Designing a helical minibinder against a bacterial DUF721 domain

This site asks a binder to solve two chemical problems at once. The target, a bacterial DUF721 domain-containing protein, presents helices rich in leucine and phenylalanine, which call for close nonpolar packing. Beside them lie strands and charged side chains, whose polar groups need new partners if the binder displaces their water.

Target sequence: MKSKRKKTKGFDSLSDILPNVINTFRHSPDEKLLQVFEIWNQAVGESVSQNAQPSAFKGRLLLVEVNSSVWMHQLQFLKEDIIRKINETMEEEVVEDIKFKIGTP

Starting binder, 94 residues: SPEDEEHAARLIRLLESMLELIEAVLAYLEANGDDVDEELIEELRAEAPEIKEIIEIARKNPDKRWLIRQLQRIVGSKAFRAMRRLIKRIEKQQ

Predicted structure:
């Protein structure tokens, strides 16, 4: 049986509409990727961010594209620190692991 | 490739969700904001049509890498970061 109320409050109150929109957005799987985009430079620094960019989540695995094998090798040593920084900033255990792939960020 | 097309479709849906959020925040600020929120209102008003145009372009020619660049630009903007801080404050007041 389909719901008889398809839309939120319509024109009644913004106090009812905004929390629902925020809640839906924050629980979207891809919203976490947007948050990682936002904090990436802070987490890895300017030099790294010019050569490596997050691209997707597969579950709790963050895929990061890097522009060279040299950077990919260097970032493996920093992986656990990067994971820790991301999760601390987001106040949530969003990332369990990172997989680095050669790509063109 | 089919995998890239599916990924682009997910990114388009993400842009659609971002637009919905921006429009809801704009409505909130226009009803409840004061003079200090005016700059954010103007910046979000300018950003909403740009996101709508990006969505229209992407629906015609989905491109995963182009979409990621657009998303990175949007979330890195001053307006989007300010909006996200506002949302956190609203959530904490509840």
């Amino acid at each position: 049986m389909k719901s008889k109320r398809k839309k939120t409050k319509g024109f009644d109150s913004l106090s009812d509409i905004l929390p629902n929109v925020i809640n839906t957005f924050r629980h979207s799987p891809d919203e976490k990727l947007l948050q990682v985009f936002e904090i990436w430079n802070q987490a890895v620094g300017e030099s790294v961010s010019q050569n490596a960019q997050p691209s997707a989540f597969k579950g709790r695995l963050l895929l990061v594209e890097v522009n060279s094998s040299v950077w990919m090798h260097q970032l493996q040593f920093l992986k656990e620190d990067i994971i820790r920084k991301i999760n601390e900033t987001m106040e949530e255990e969003v990332v369990e692991d990172i997989k680095f792939k050669i790509g063109t960020p | 490739s089919p995998e890239d097309e599916e990924h682009a479709a997910r990114l388009i849906r993400l842009l659609e969700s971002m637009l919905e959020l921006i429009e809801a925040v704009l409505a909130y600020l226009e009803a409840n904001g004061d003079d200090v929120d005016e700059e954010l209102i103007e910046e979000l008003r300018a950003e909403a049509p740009e996101i709508k145009e990006i969505i229209e372009i992407a629906r015609k020619n989905p491109d995963k890498r182009w979409l990621i660049r657009q998303l990175q630009r949007i979330v890195g903007s001053k307006a989007f970061r300010a909006m996200r801080r506002l949302i956190k404050r609203i959530e904490k007041q509840q």

Every structure and outcome here is a computational prediction, and none comes from an experiment.

At the start, the binder's helix 1 lies along the target's helices from Leu14 to Leu34. Helix 3 covers target Phe37, Gln53 and Ser55, and helix 4 forms salt bridges with target Arg26 and Glu38. Each candidate makes substitutions in the template, meaning the best binder so far, and is compared with it.

1. Our model suggests that Gln72Phe/Arg81Glu greatly hinders recognition of the target. In the template, binder Gln72 rests against target Phe37 and hydrogen-bonds to target Gln53, while binder Arg81 only grazes target Glu38. The variant cannot be placed with confidence, so we can only infer causes. Phenylalanine cannot make that hydrogen bond, and the new glutamate may be repelled by Glu38.

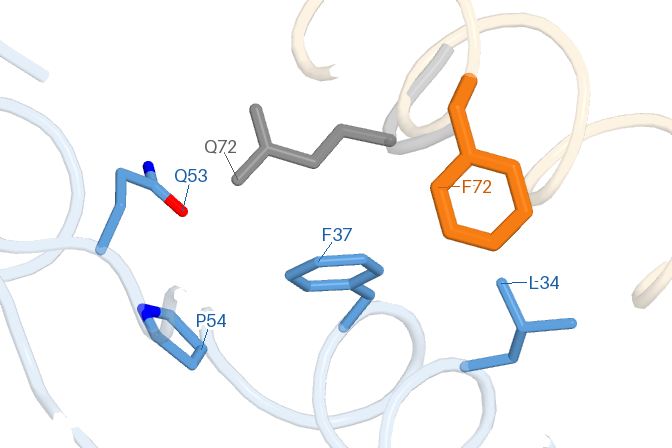
Gln72Phe, overlaid on the template's pose near target Leu34, Phe37, Gln53 and Pro54, with the old side chain gray, the new one orange and target residues blue, as in all close-ups. In every panel, a dashed line is a polar contact in that particular model; the description keeps to bonds found in a majority of the models.

2. For the binder in complex with the target, Leu14Ala/Glu91Gln is predicted to be an affinity-reducing change. Binder Leu14 normally sits against target Asp30 and Leu34, and binder Glu91 forms the salt bridge with target Arg26. No reliable complex emerges. Alanine removes most of a nonpolar side chain and glutamine removes a charge, so either could be responsible.

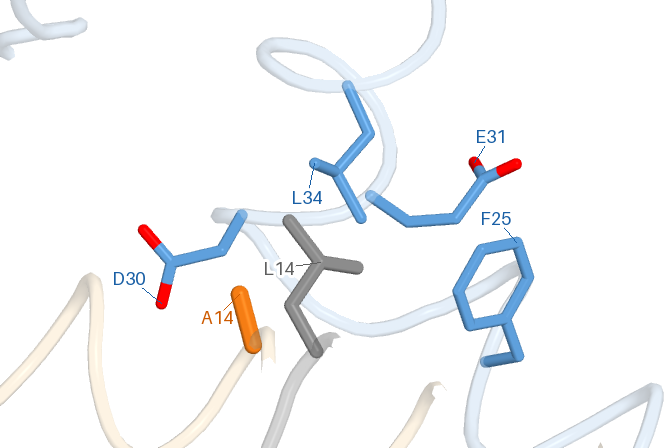
Leu14Ala beside target Phe25, Asp30, Glu31 and Leu34.

3. With Arg65Ala/Leu71Ile in place, predicted binding rises sharply. Binder Ala65 settles against target Thr104, which the arginine only brushed, and Ile71 keeps the leucine's contact with target Phe37. Elsewhere, binder Leu11 and Leu14 both reach Phe37, and Leu14 adds target Leu33, although binder Val75 loses target Leu34. The pair seems to seat helix 1 more closely on the nonpolar patch. This candidate becomes the template.

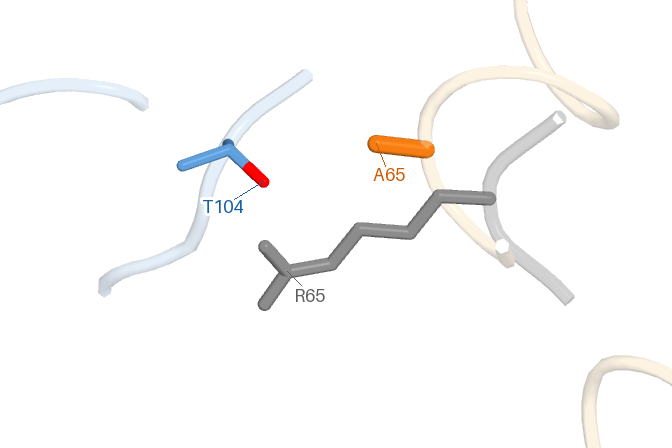
Arg65Ala beside target Thr104.

4. Predicted affinity for the Val25Lys/Gln72His variant goes down steeply, and the model finds no trustworthy docking arrangement. Binder Val25 touches target Leu18 in the template, so lysine brings a charge to an oily surface. Histidine can form hydrogen bonds, but its ring may not reproduce the reach of binder Gln72 toward target Gln53.

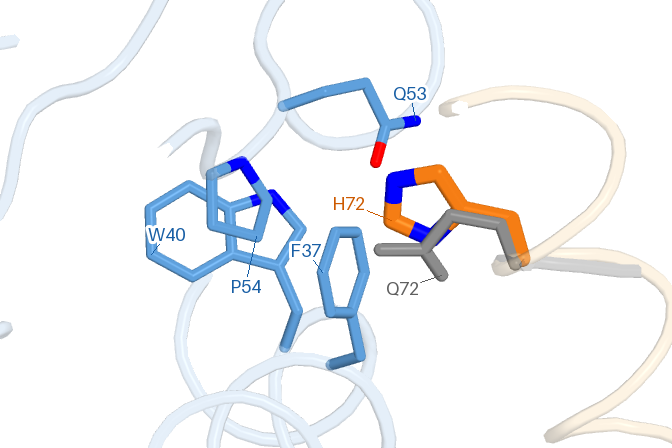
Gln72His, overlaid on the template's pose near target Phe37, Trp40, Gln53 and Pro54.

5. Our model suggests that Arg10Gln/Ile68Ala greatly enhances recognition of the target. Binder Arg10 has no lasting partner, whereas Gln10 meets target Leu33 and Ala56 and hydrogen-bonds to the backbone of target Phe57. Binder Ala68 keeps target Phe37 but gives up the isoleucine's contacts with Gln53 and Ser55. Binder His7, Leu11 and Ser17 also gain contacts, so less bulk on helix 3 may let helix 1 approach, or the new hydrogen bond may draw it in. Both substitutions join the template.

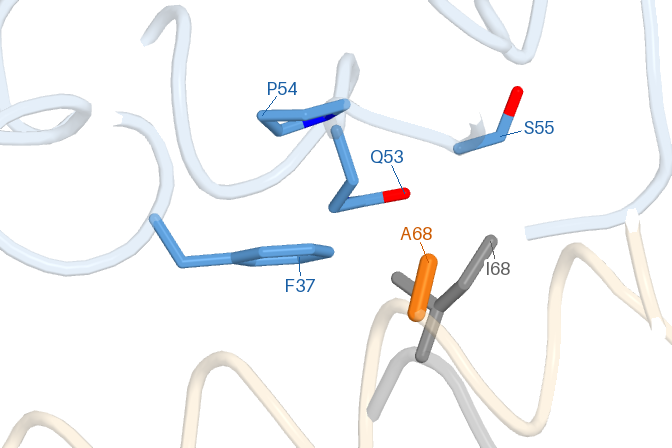
Ile68Ala beside target Phe37, Gln53, Pro54 and Ser55.

6. In the modelled complex, Ala24Leu/Ala27Met is an affinity-reducing change. Binder Leu24 touches the same target residues as the alanine, Leu18 and Val21, and Met27 firms up a marginal contact with target Leu14. However, binder Leu21 loses target Val21, and binder Val25 loses target Leu18. The added bulk may prop the helices apart, so the template is kept.

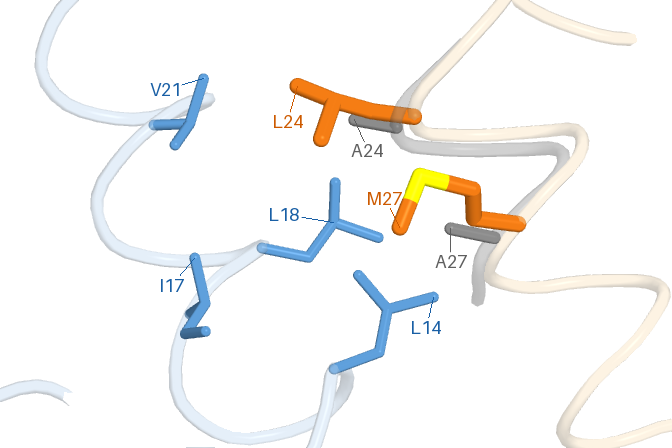
Ala24Leu/Ala27Met beside target Leu14, Ile17, Leu18 and Val21.

7. With Leu14Tyr/Gln94Ala in place, computed binding falls sharply, leaving no dependable picture of the complex. Binder Leu14 now nestles among target Asp30, Leu33, Leu34 and Phe37, where a tyrosine ring probably fits poorly. Binder Gln94, at the chain's end, only skims target Pro19 and is the less likely cause.

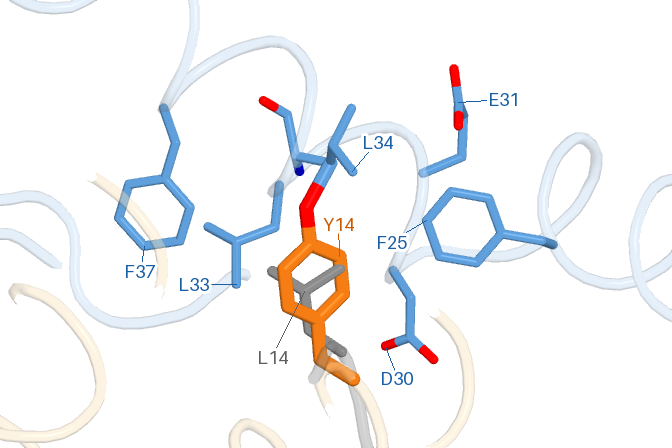
Leu14Tyr beside target Phe25, Asp30, Glu31, Leu33, Leu34 and Phe37.

8. Predicted affinity for the Leu14Ile/Ala68Leu variant goes down a long way. Binder Ile14 retains target Asp30 and Leu33 but loses Leu34 and Phe37. Binder Leu68 adds target Ser55 to its Phe37 contact, while binder His7 and Gln10 lose packing against the target's strands. Isoleucine branches nearer the backbone than leucine, so equal size need not mean equal fit. Restoring bulk at position 68 may also contribute.

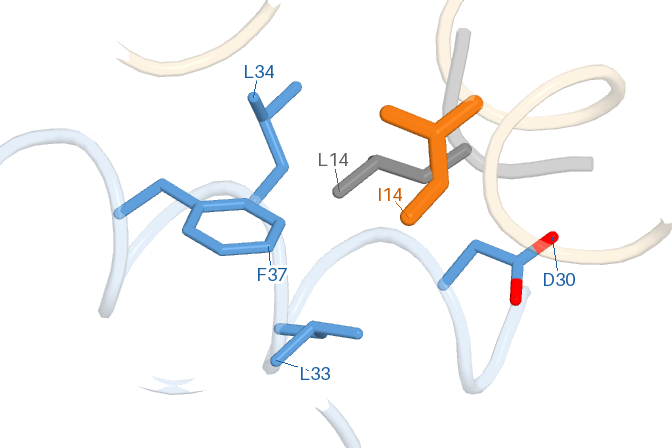
Leu14Ile beside target Asp30, Leu33, Leu34 and Phe37.

9. Our model suggests that Leu21Met/Ala27Met does not appreciably affect recognition of the target. Binder Met21 keeps target Phe25 but loses Val21, and Met27 reaches target Ile17. Binder Leu14 gains Phe25, while binder Ser17 loses its hydrogen bond to target Asp30. These changes appear to balance, and the template stands. Since Met27 is tolerated here, Leu24 becomes the likelier culprit in candidate 6.

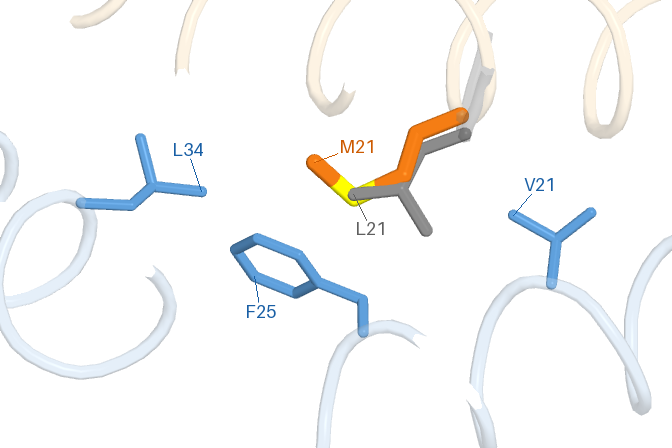
Leu21Met beside target Val21, Phe25 and Leu34.

10. For the bound pair, Glu3Leu/Tyr28Thr is predicted to be an affinity-reducing change. Binder Glu3 forms a salt bridge with target Lys101, whereas Leu3 merely brushes target Lys58. Binder Thr28 touches target Leu14 and Ile17 as well as the tyrosine's partner, Leu18, but binder Ala24 loses Leu18. Those new neighbours apparently do not repay the lost charge pair or aromatic surface.

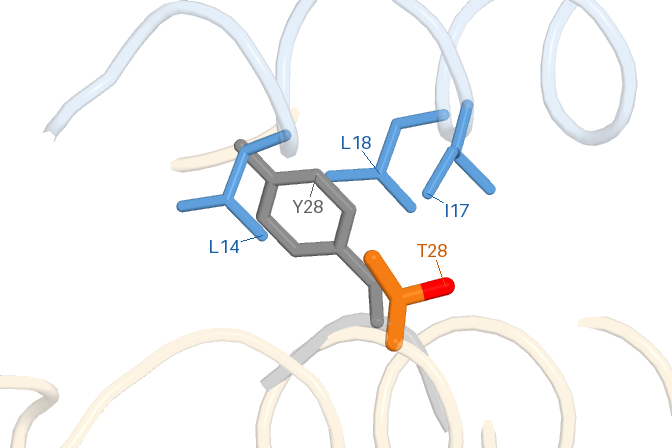
Tyr28Thr near target Leu14, Ile17 and Leu18, with the old binder overlaid on the new pose.

11. With Glu3Asp/Leu14Glu in place, predicted binding falls steeply, and the binder's position becomes uncertain. Aspartate keeps the charge that pairs with target Lys101, though on a shorter arm. Glutamate at binder position 14 looks more damaging, since it would put a carboxylate among target Leu33, Leu34 and Phe37, next to the like charge of Asp30.

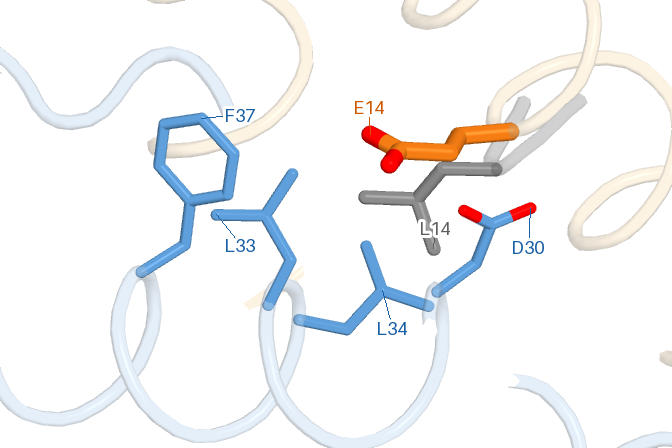
Leu14Glu beside target Asp30, Leu33, Leu34 and Phe37.

12. Predicted affinity for the Leu21Tyr/Arg84Glu variant goes down sharply, with no convincing bound structure. Binder Leu21 lies against target Val21 and Phe25, a space that accepts flexible methionine but may not accept a rigid ring. Reversing the charge of binder Arg84 would also turn its salt bridge with target Glu38 into a repulsion.

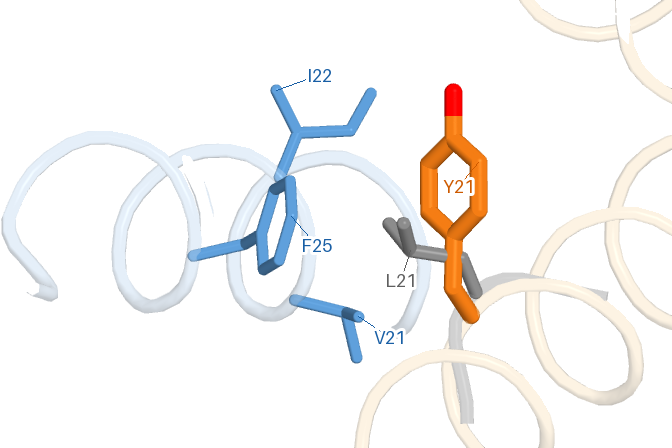
Leu21Tyr, overlaid on the template's pose near target Val21, Ile22 and Phe25.

13. Our model suggests that Leu11Gln/Lys64Pro enhances recognition of the target. Binder Gln11 gives up the leucine's contact with target Phe37 but hydrogen-bonds to both the backbone and side chain of target Ser55. Binder Pro64 sacrifices the lysine's salt bridge with target Glu65, yet removes a positive charge near target Lys101, which now pairs with binder Asp4. Binder Gln72 also gains a hydrogen bond to target Gln53. Better polar matching plausibly explains the gain, and this candidate becomes the template.

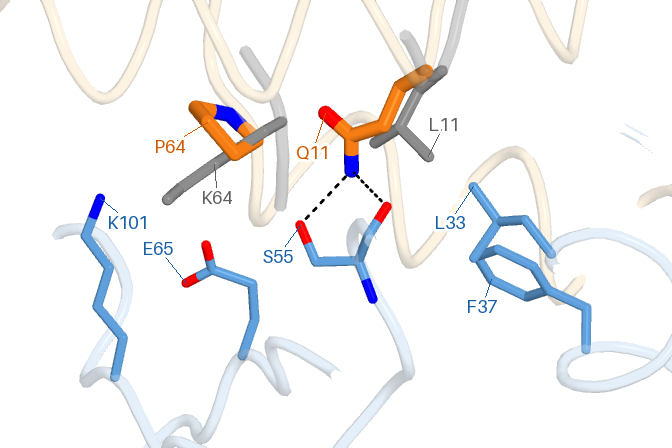
Leu11Gln/Lys64Pro beside target Leu33, Phe37, Ser55, Glu65 and Lys101.

14. In the computed complex, Asp63Ser/Arg84Met is an affinity-neutral change. Binder position 63, in a loop, goes from no stable contact to a glancing one with target Thr104. Binder Met84 keeps the arginine's contact with target Leu34 but cannot form its salt bridge with Glu38. That bridge therefore seems dispensable, which suggests that its loss alone does not explain candidate 12. The template is unchanged.

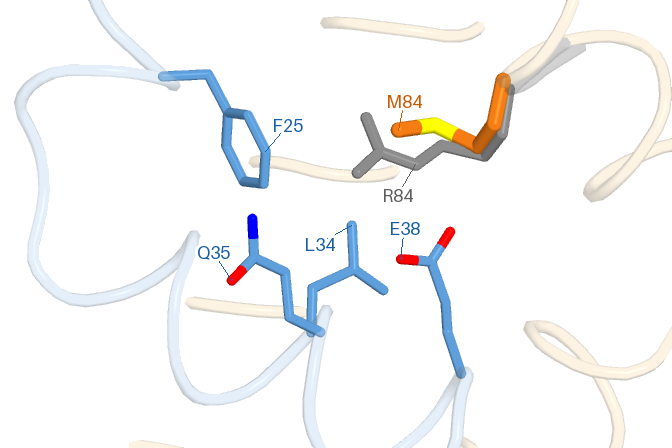
Arg84Met beside target Phe25, Leu34, Gln35 and Glu38.

15. With Ala68Phe/Val75Asn in place, modelled binding falls. Unlike the alanine, binder Phe68 presses against target Phe37, Trp40, Gln53 and Pro54. Meanwhile, binder Asn75 keeps target Leu34 but loses Phe37 and Glu38, and binder Gln11 and Gln72 lose hydrogen bonds to target Ser55 and Ser49, respectively. The ring may gain its contacts at its neighbours' expense, and polar asparagine is probably a poor substitute for valine here.

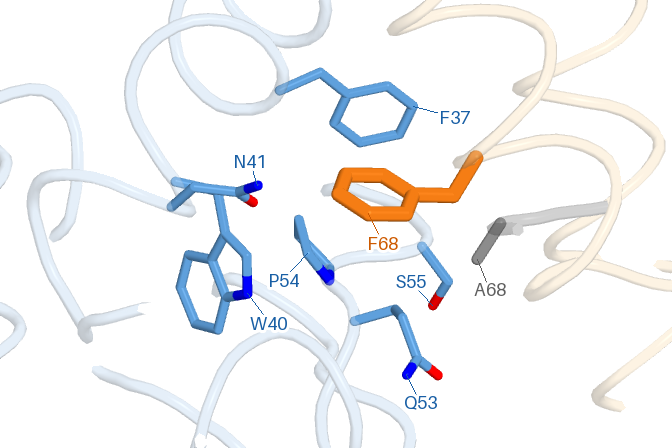
Ala68Phe beside target Phe37, Trp40, Asn41, Gln53, Pro54 and Ser55.

16. Predicted affinity for the Pro64Ile/Gln72Leu variant goes down greatly, and the binder docks differently. Binder Gln72 hydrogen-bonds to target Ser49 and Gln53 in the template, whereas Leu72 lies against target Leu33, Leu34, Phe37 and Ser55. Binder Ile64 loses even the proline's faint contacts. Together with candidates 1 and 4, this suggests that the glutamine's amide helps set the binder's position.

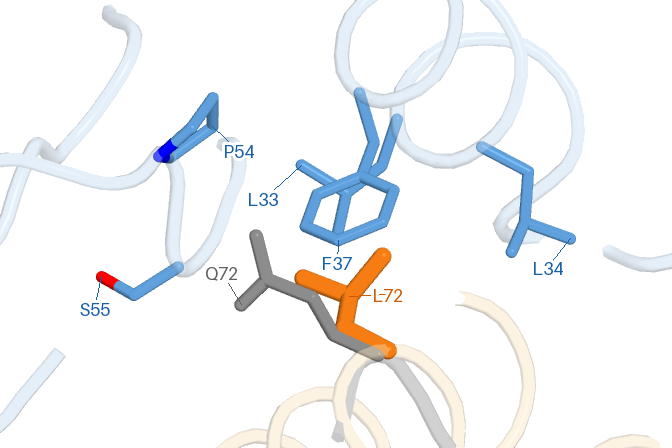
Gln72Leu near target Leu33, Leu34, Phe37, Pro54 and Ser55, with the old binder overlaid on the new pose.

17. Our model suggests that Ala27Thr/Ala65His leaves recognition of the target essentially unchanged. Binder Thr27 touches target Leu14, as the alanine does. Binder His65 keeps target Glu65 and Gly103 and adds a hydrogen bond to target Asn67. At the edge of the interface, such a bond may be worth little more than the one to water that it replaces. The template is retained.

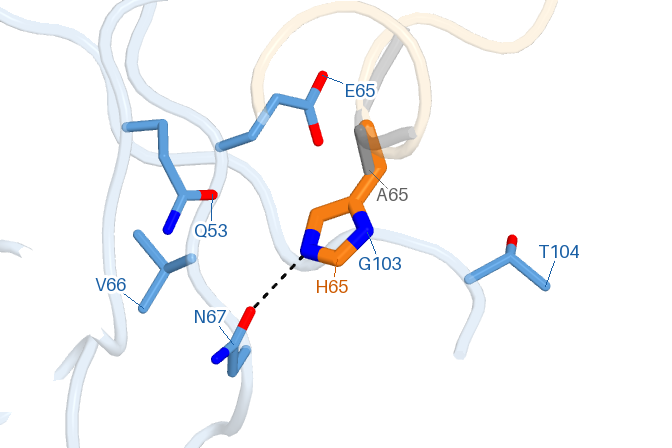
Ala65His beside target Gln53, Glu65, Val66, Asn67, Gly103 and Thr104.

18. For the complex, His7Glu/Ile87Tyr is predicted to be an affinity-neutral change. Binder Glu7 keeps target Leu63, loses Ala56, hydrogen-bonds to Ser55 and pairs with Lys101, but also approaches the like charge of target Glu65. Binder Tyr87 adds target Phe25 to its Ile22 contact. Repulsion may offset the gains, although the contacts alone do not settle this. The template stays.

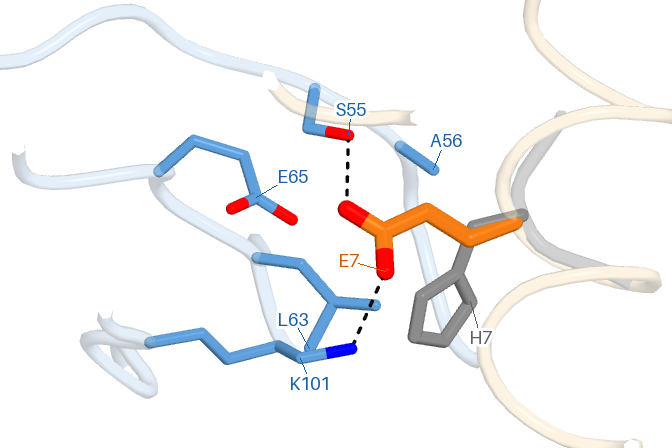
His7Glu beside target Ser55, Ala56, Leu63, Glu65 and Lys101.

19. With Leu14Tyr/Asn32His in place, predicted binding falls sharply, and the model cannot settle on a complex. Binder Asn32 hardly reaches target Ser15, whereas binder Leu14 sits among target Asp30, Leu33, Leu34 and Phe37. Tyrosine has now fared badly with two different peripheral substitutions, strengthening the inference that it does not fit this pocket.

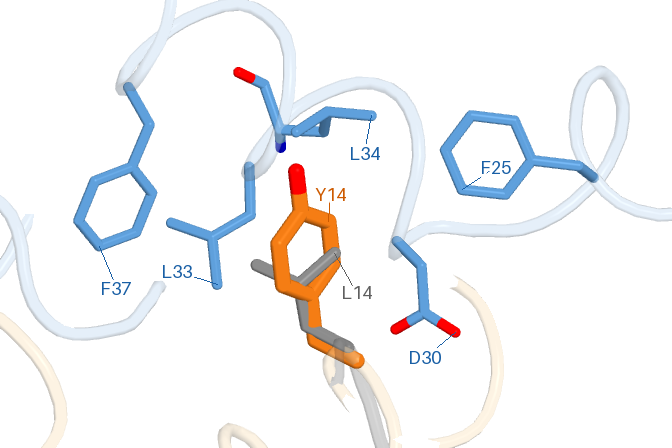
Leu14Tyr, overlaid on the template's pose near target Phe25, Asp30, Leu33, Leu34 and Phe37.

The best design overall is candidate 13, which carries Arg10Gln/Leu11Gln/Lys64Pro/Arg65Ala/Ile68Ala/Leu71Ile. Its interface is modelled with confidence, and its predicted binding is far better than that of the starting binder.

Final sequence: SPEDEEHAAQQIRLLESMLELIEAVLAYLEANGDDVDEELIEELRAEAPEIKEIIEIARKNPDPAWLARQIQRIVGSKAFRAMRRLIKRIEKQQ

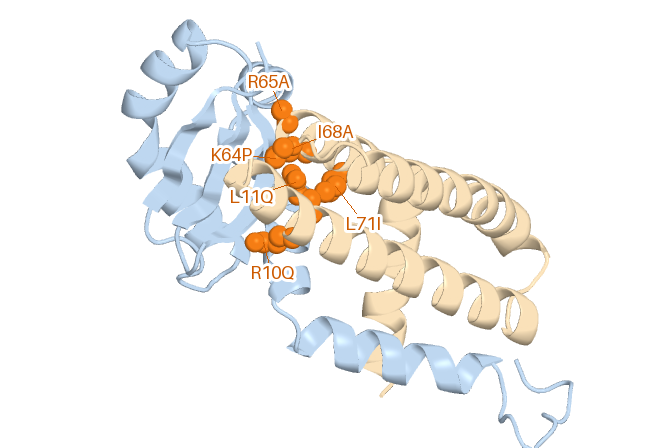
The whole final complex, with the target pale blue, the binder pale orange and side chains that differ from the start as orange spheres.

What does this target want from a binder? Because substitutions come in pairs, the preferences at single positions are inferences. The predictions favor a nonpolar centre, with leucine at binder position 14 against target Leu33, Leu34 and Phe37. Every candidate that replaces it, with a smaller, differently branched, aromatic or charged residue, fares worse. Binder Ile71 and Val75 complete the cover of Phe37, while leucine or methionine at position 21 meets target Phe25.

Around that centre, the predictions favor glutamines at binder positions 10, 11 and 72, bonding respectively to the backbone of target Phe57, to Ser55, and to Ser49 and Gln53. They also favor alanine at binder positions 24 and 68, and an acidic residue near target Lys101. Binder positions 7, 27, 63, 65, 84 and 87 appear more forgiving.

The changes to avoid, by these predictions, are replacing binder Leu14 or Gln72, adding bulk at positions 21, 24 or 68, putting charge against the target's oily helices, and placing an acid opposite target Glu38. A larger side chain that touches more of the target is not expected to help if it displaces neighbours that already fit.